The starting design was an antibody Fv directed against a bacterial muconolactone isomerase domain-containing protein. It sat with its CDR-H3 loop lodged between helices and strands of the target.

Target sequence: MHFMVINRTRPDLTAAQYQELGKLAEAFYTAPPAGIRLHSDWAAADGSGTYAILEAESLDLLEQVQTPFRPFVAMENIQVRPLSGWRK

Starting design: VH: QVQLVQSGAEVKKPGSSVKVSCKASGYTSTNLIISWVRQAPGQGLEYLGIIDTAEDKINYNEKFKGRVTITADKSTSTAYMELSSLRSEDTAVYYCARGFHHLFFLPTLLAVWGQGTMVTVSS VL: DVVMTQSPLSLPVTLGQPASISCRSSQSLLDSNGNTNLYWFQQRPGQSPRRLIYKVSNQSSGVPDRFSGSGSGTDFTLKISRVEAEDVGVYYCMQGLELSLTFGQGTKLEIK

All structures and outcomes described here were computed predictions, and none was checked by experiment. Residues are numbered sequentially along each chain.

In CDR-H3, VH Phe100, His102 and Leu103 gathered around target Tyr29, while VH Phe104 reached target Asn7, Leu21, Phe69 and Val73. Target Glu26 formed hydrogen bonds with VH His102 and Thr108 and a salt bridge with VL Arg51. From CDR-H1, VH Tyr27 lay against target Pro32, Arg37 and Leu38. This Fv was the first template, the running best on which mutations were made and judged.

## Design 1: VH Phe100→Ser

VH Phe100, whose ring rested on target Tyr29 and Thr30, was replaced with small, polar serine. Predicted binding was greatly reduced. The Fv could no longer be placed reliably on the target, suggesting that the ring had helped to seat the loop.

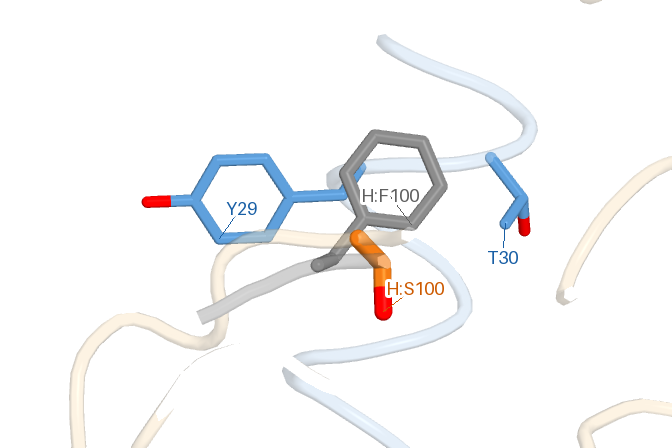
VH Phe100→Ser, with the old side chain in gray, the new one in orange, and target Tyr29 and Thr30 in blue. Only one of the repeated predictions is pictured each time, with dashes for its possible hydrogen bonds; a bond that most other predictions lack is treated as absent in the text.

## Design 2: VH Phe100→Ala

The same ring on target Tyr29 and Thr30 was cut back to a methyl group. This was predicted to be strongly deleterious. The pose was again uncertain, so a nonpolar side chain without the ring's broad surface was apparently insufficient.

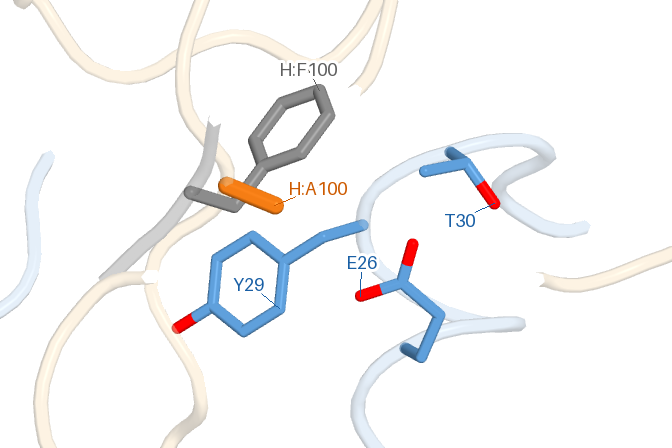
VH Phe100→Ala beside target Glu26, Tyr29 and Thr30.

## Design 3: VH His102→Leu/Leu106→Tyr/Ala111→Val

VH His102 had touched target Ala25, Glu26 and Tyr29 and hydrogen-bonded to the glutamate. VH Leu106 had no consistent partner, and VH Ala111 only grazed target Glu26 and Thr30. Predicted binding was improved, and all three mutations entered the template.

VH Leu102 kept the histidine's neighbors without the hydrogen bond, VH Val111 settled on target Thr30, and VH Tyr106 made no lasting contact. VH Phe104 also traded target Leu21 for Arg8, Thr9 and Thr50. Better nonpolar packing along the helix was a plausible cause, but no single mutation could be credited.

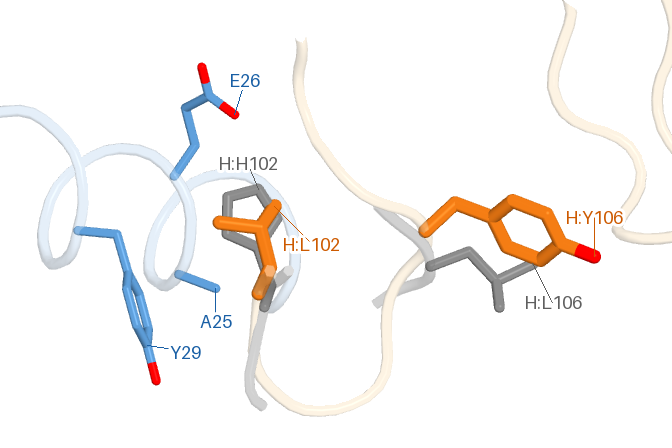
VH His102→Leu/Leu106→Tyr with target Ala25, Glu26 and Tyr29.

## Design 4: VH Leu103→Asp

Aspartate replaced VH Leu103, which lay against target Tyr29 and Thr50. The design was inferior by the score and was set aside. The pose moved, leaving the aspartate just brushing target Thr9 and Tyr18. A carboxylate is costly to take out of water and probably could not occupy the leucine's place.

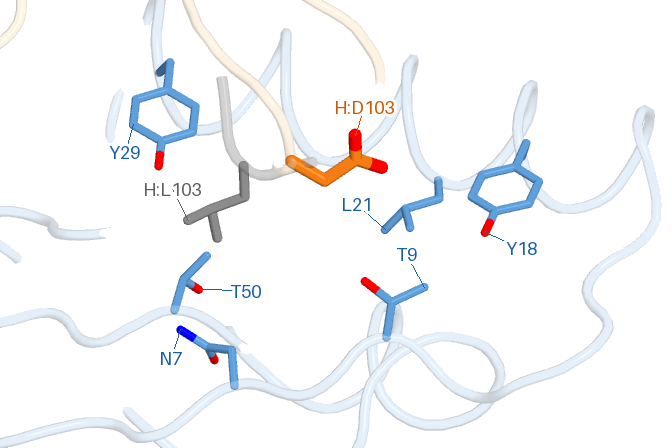
VH Leu103→Asp among target Asn7, Thr9, Tyr18, Leu21, Tyr29 and Thr50.

## Design 5: VH Phe105→Gly

This mutation removed the side chain of VH Phe105, which covered target Tyr18, Leu21, Gly22 and Ala25. It was predicted to be highly advantageous, and the design became the template.

The glycine had no stable contact, but the surrounding interface changed. VH Val2 gained a main-chain hydrogen bond with the backbone of target Thr30, VH Tyr27 reached target Tyr29, and VH Phe104 left target Arg8 and Thr9. Less bulk or more backbone freedom may have let the Fv settle better. A side chain can touch the target extensively and still hinder the overall fit.

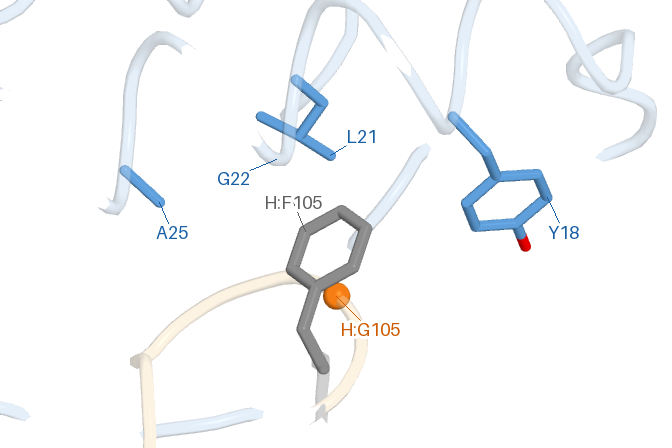
VH Phe105→Gly beside target Tyr18, Leu21, Gly22 and Ala25.

## Design 6: VH Leu103→Phe/Phe104→Pro/Thr108→Ser

VH Leu103 now made backbone hydrogen bonds to target Tyr29 and Thr50 and touched Tyr29, Asp41 and Ala52. VH Phe104 filled a pocket of target Asn7, Leu21, Ala25, Phe69, Val73 and Met75, and VH Thr108 hydrogen-bonded to target Glu26. With all three mutated, predicted binding was essentially unchanged, and the template stayed.

VH Phe103 lay on target Tyr18 and Leu21, VH Pro104 met target Thr50, and VH Ser108 kept the hydrogen bond. The new ring may have partly stood in for the one lost next door.

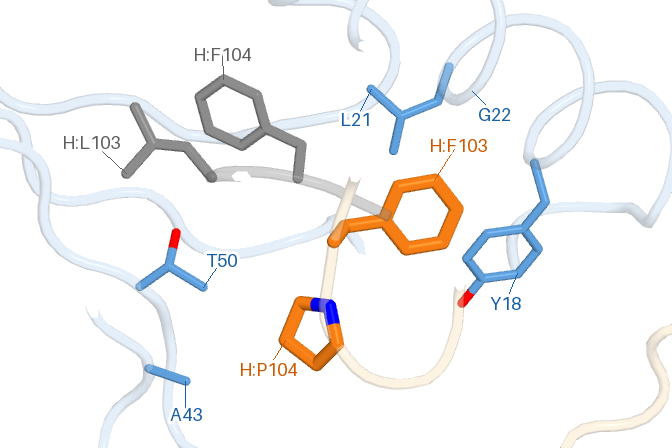
VH Leu103→Phe/Phe104→Pro, with the old binder laid onto the new pose, near target Tyr18, Leu21 and Thr50.

## Design 7: VH Leu103→Ile/Val111→Thr/VL Tyr54→Phe

VH Leu103 sat among target Tyr29, Asp41 and Ala52, VH Val111 leaned on target Glu26, and framework residue VL Tyr54 skimmed target Lys23 and Glu26. The combination reduced predicted binding and was not kept.

VH Ile103 retained the backbone hydrogen bonds, VH Thr111 hydrogen-bonded to target Glu26, and VL Phe54 met target Lys23, while VH Phe104 lost target Met75. These contacts did not clearly explain the decline.

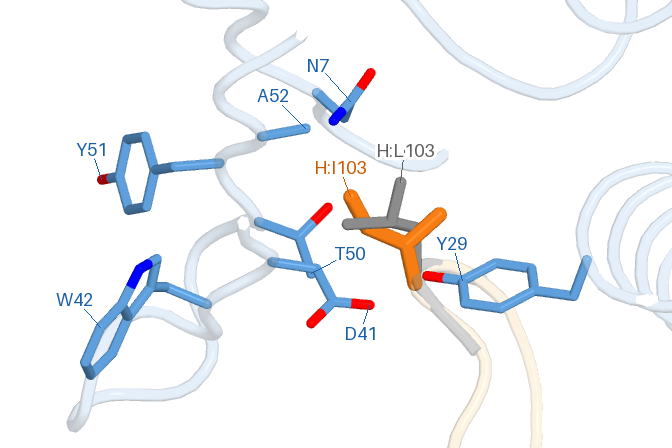
VH Leu103→Ile among target residues including Tyr29, Asp41, Thr50 and Ala52.

## Design 8: VH Pro107→Ile

Isoleucine replaced VH Pro107, a CDR-H3 residue with no persistent target contact. The mutation was predicted to be severely damaging. The isoleucine found no partner either, but VH Leu103 lost its backbone hydrogen bonds to target Tyr29 and Thr50. Proline restricts the backbone and had probably held the loop in a suitable shape.

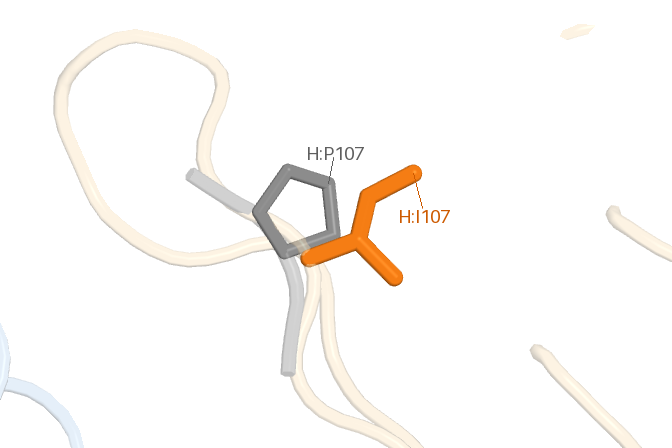
VH Pro107→Ile, with no target residue near enough to be drawn.

## Design 9: VH Phe104→Ser/Val111→Asn/VL Tyr54→Asn

Polar residues replaced VH Phe104 in its pocket, VH Val111 on target Glu26, and VL Tyr54 at the edge of target Lys23 and Glu26. By the score, the design was far inferior to the template.

VH Ser104 retained only target Leu21, and VH Leu103 came away from target Tyr29, although VH Asn111 hydrogen-bonded to target Thr30. Emptying a largely hydrophobic pocket probably contributed, but the three effects could not be separated.

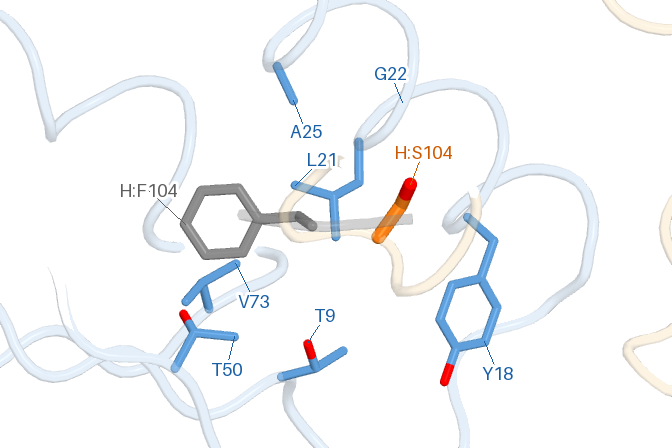
VH Phe104→Ser with target residues including Leu21, Ala25 and Val73.

## Design 10: VH Phe100→Tyr

A hydroxyl was added to VH Phe100, which in this template rested on target Tyr29. Predicted binding was sharply reduced. The tyrosine touched target Tyr29 and Thr30, but VH Leu103 lost target Ala52 and VH Phe104 lost target Met75. The hydroxyl may have disturbed the loop's seating, though these small changes hardly explained so large a loss.

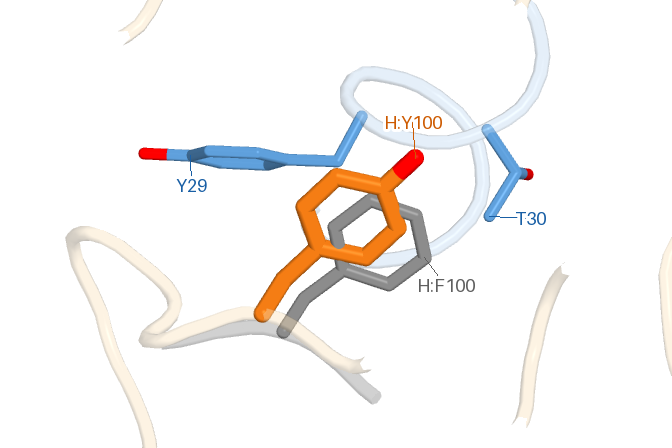
VH Phe100→Tyr beside target Tyr29 and Thr30.

## Design 11: VH Phe104→Pro

VH Phe104, in the pocket that included target Leu21, Phe69 and Val73, was changed to proline on its own. The predicted effect was strongly deleterious. The Fv shifted, the proline touched only target Thr50, and VH Leu103 moved from target Tyr29 to Leu21. This suggested that the accompanying mutations in design 6 had compensated for the missing ring.

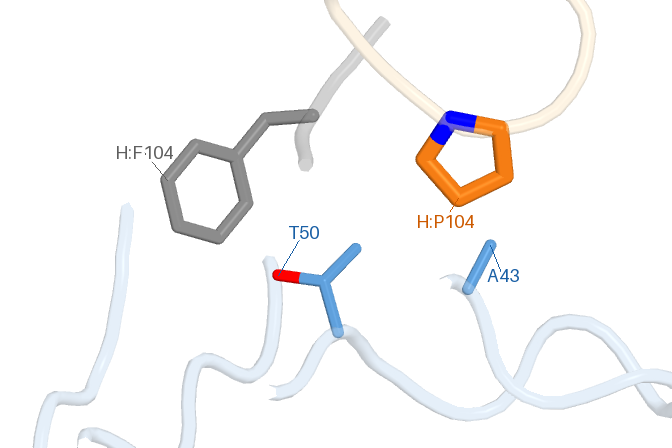
VH Phe104→Pro near target Ala43 and Thr50, with the old binder superimposed on the new pose.

## Design 12: VL Tyr54→Gln

Glutamine replaced VL Tyr54, which made only glancing contact with target Lys23 and Glu26. The mutation was predicted to be beneficial and joined the template. VL Gln54 hydrogen-bonded to target Glu26, and VH Thr30 came to rest on target Asp41. The flexible amide probably reached the carboxylate more readily than the rigid ring had.

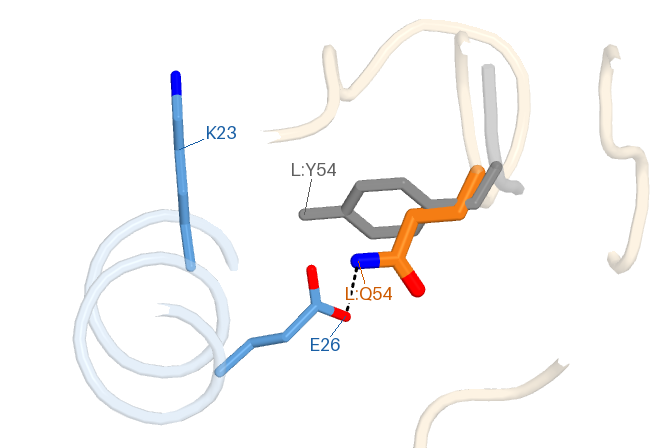
VL Tyr54→Gln beside target Lys23 and Glu26.

## Design 13: VH Leu103→Phe/Phe104→Pro/Thr108→Ser

The mutations of design 6 were made on the new template, where VH Leu103 still held target Tyr29, VH Phe104 filled the pocket, and VH Thr108 bonded to target Glu26. Together they were predicted to be roughly neutral and were not adopted.

In a shifted pose, VH Phe103 again met target Tyr18 and Leu21, and VH Pro104 met target Thr50. The loop seemed to have an alternative arrangement of similar merit.

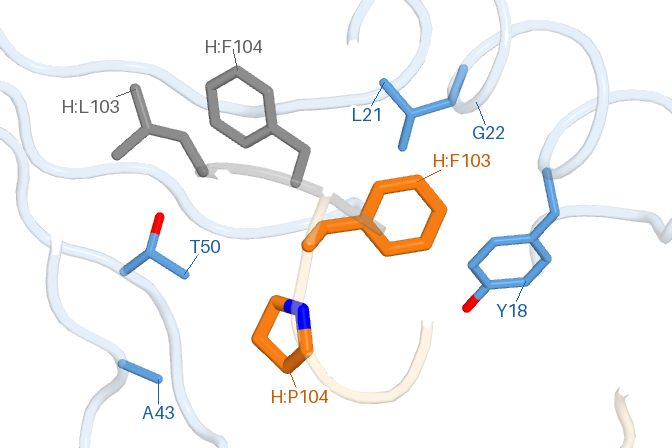
VH Leu103→Phe/Phe104→Pro near target Tyr18, Leu21 and Thr50, with the old binder overlaid on the new pose.

## Design 14: VH Thr108→Ser

VH Thr108, which both pressed against and hydrogen-bonded to target Glu26, lost its methyl group. The design was far inferior by the score. Serine kept the hydrogen bond, but neither it nor VH Leu102 packed against the glutamate, and CDR-H1 lost contacts with target His39 and Asp41. The methyl probably braced this loop arrangement and may have mattered less in that of designs 6 and 13.

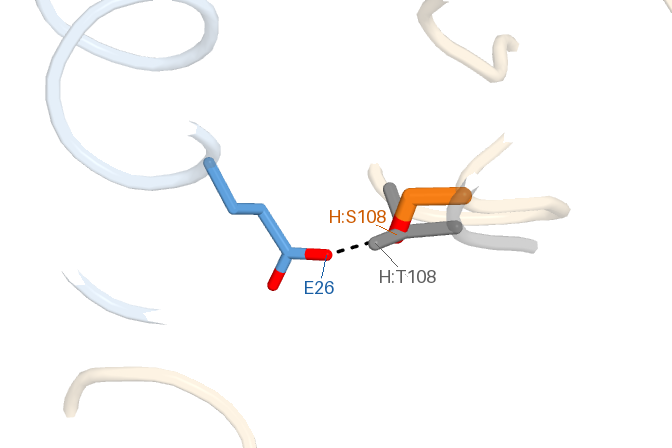
VH Thr108→Ser beside target Glu26.

## Design 15: VH Tyr106→Glu

Glutamate replaced VH Tyr106, which by now lay against target Tyr18. Predicted binding was reduced. The new side chain found no regular partner, and hydrogen bonds from VH Ser29 to target His39 and from VL Gln54 to target Glu26 disappeared. Lost aromatic packing, added negative charge or both may have been responsible.

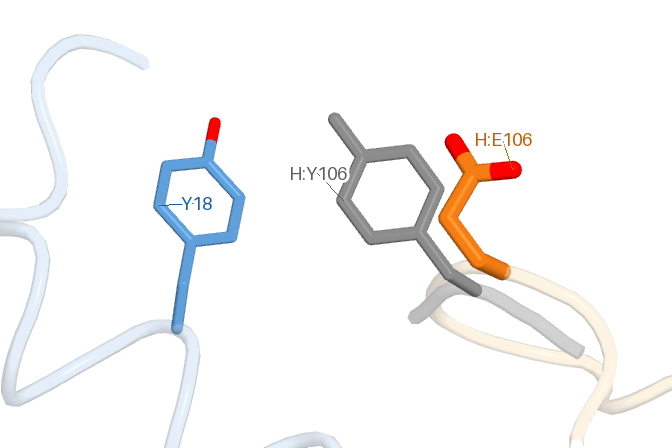
VH Tyr106→Glu beside target Tyr18.

## The final design

Design 12 was the best overall, carrying VH His102→Leu/Phe105→Gly/Leu106→Tyr/Ala111→Val and VL Tyr54→Gln. Its predicted binding was greatly improved over the start, and its interface was modelled with confidence.

Final design: VH: QVQLVQSGAEVKKPGSSVKVSCKASGYTSTNLIISWVRQAPGQGLEYLGIIDTAEDKINYNEKFKGRVTITADKSTSTAYMELSSLRSEDTAVYYCARGFHLLFGYPTLLVVWGQGTMVTVSS VL: DVVMTQSPLSLPVTLGQPASISCRSSQSLLDSNGNTNLYWFQQRPGQSPRRLIQKVSNQSSGVPDRFSGSGSGTDFTLKISRVEAEDVGVYYCMQGLELSLTFGQGTKLEIK

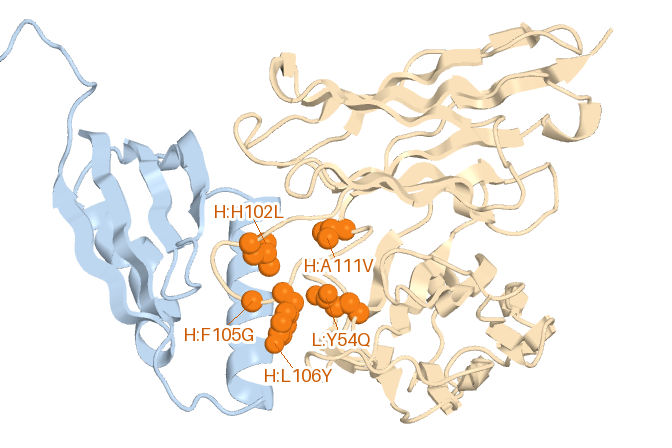
The final complex, with the target in pale blue, the binder in pale orange, and side chains that differ from the start as orange spheres.

## What the target wanted

The predictions favored a hydrophobic CDR-H3 core, with VH Phe100, Leu102 and Leu103 around target Tyr29 and VH Phe104 in the pocket by target Leu21, Phe69, Val73 and Met75. Aromatic VH Tyr27 and Tyr106 flanked this core. Target Glu26 was best served by a positive charge and hydrogen-bond donors, supplied by VL Arg51, VL Gln54 and VH Thr108. VH Gly105 and Pro107 were favored without steady contacts, probably for the shape they gave the loop.

The predictions argued against shrinking or hydroxylating VH Phe100, placing acids at VH 103 or 106, keeping a bulky ring at VH 105, and exchanging VH Pro107 for isoleucine. Losing the VH Phe104 ring or the VH Thr108 methyl was predicted to be tolerated only in the combination that also put phenylalanine at VH 103.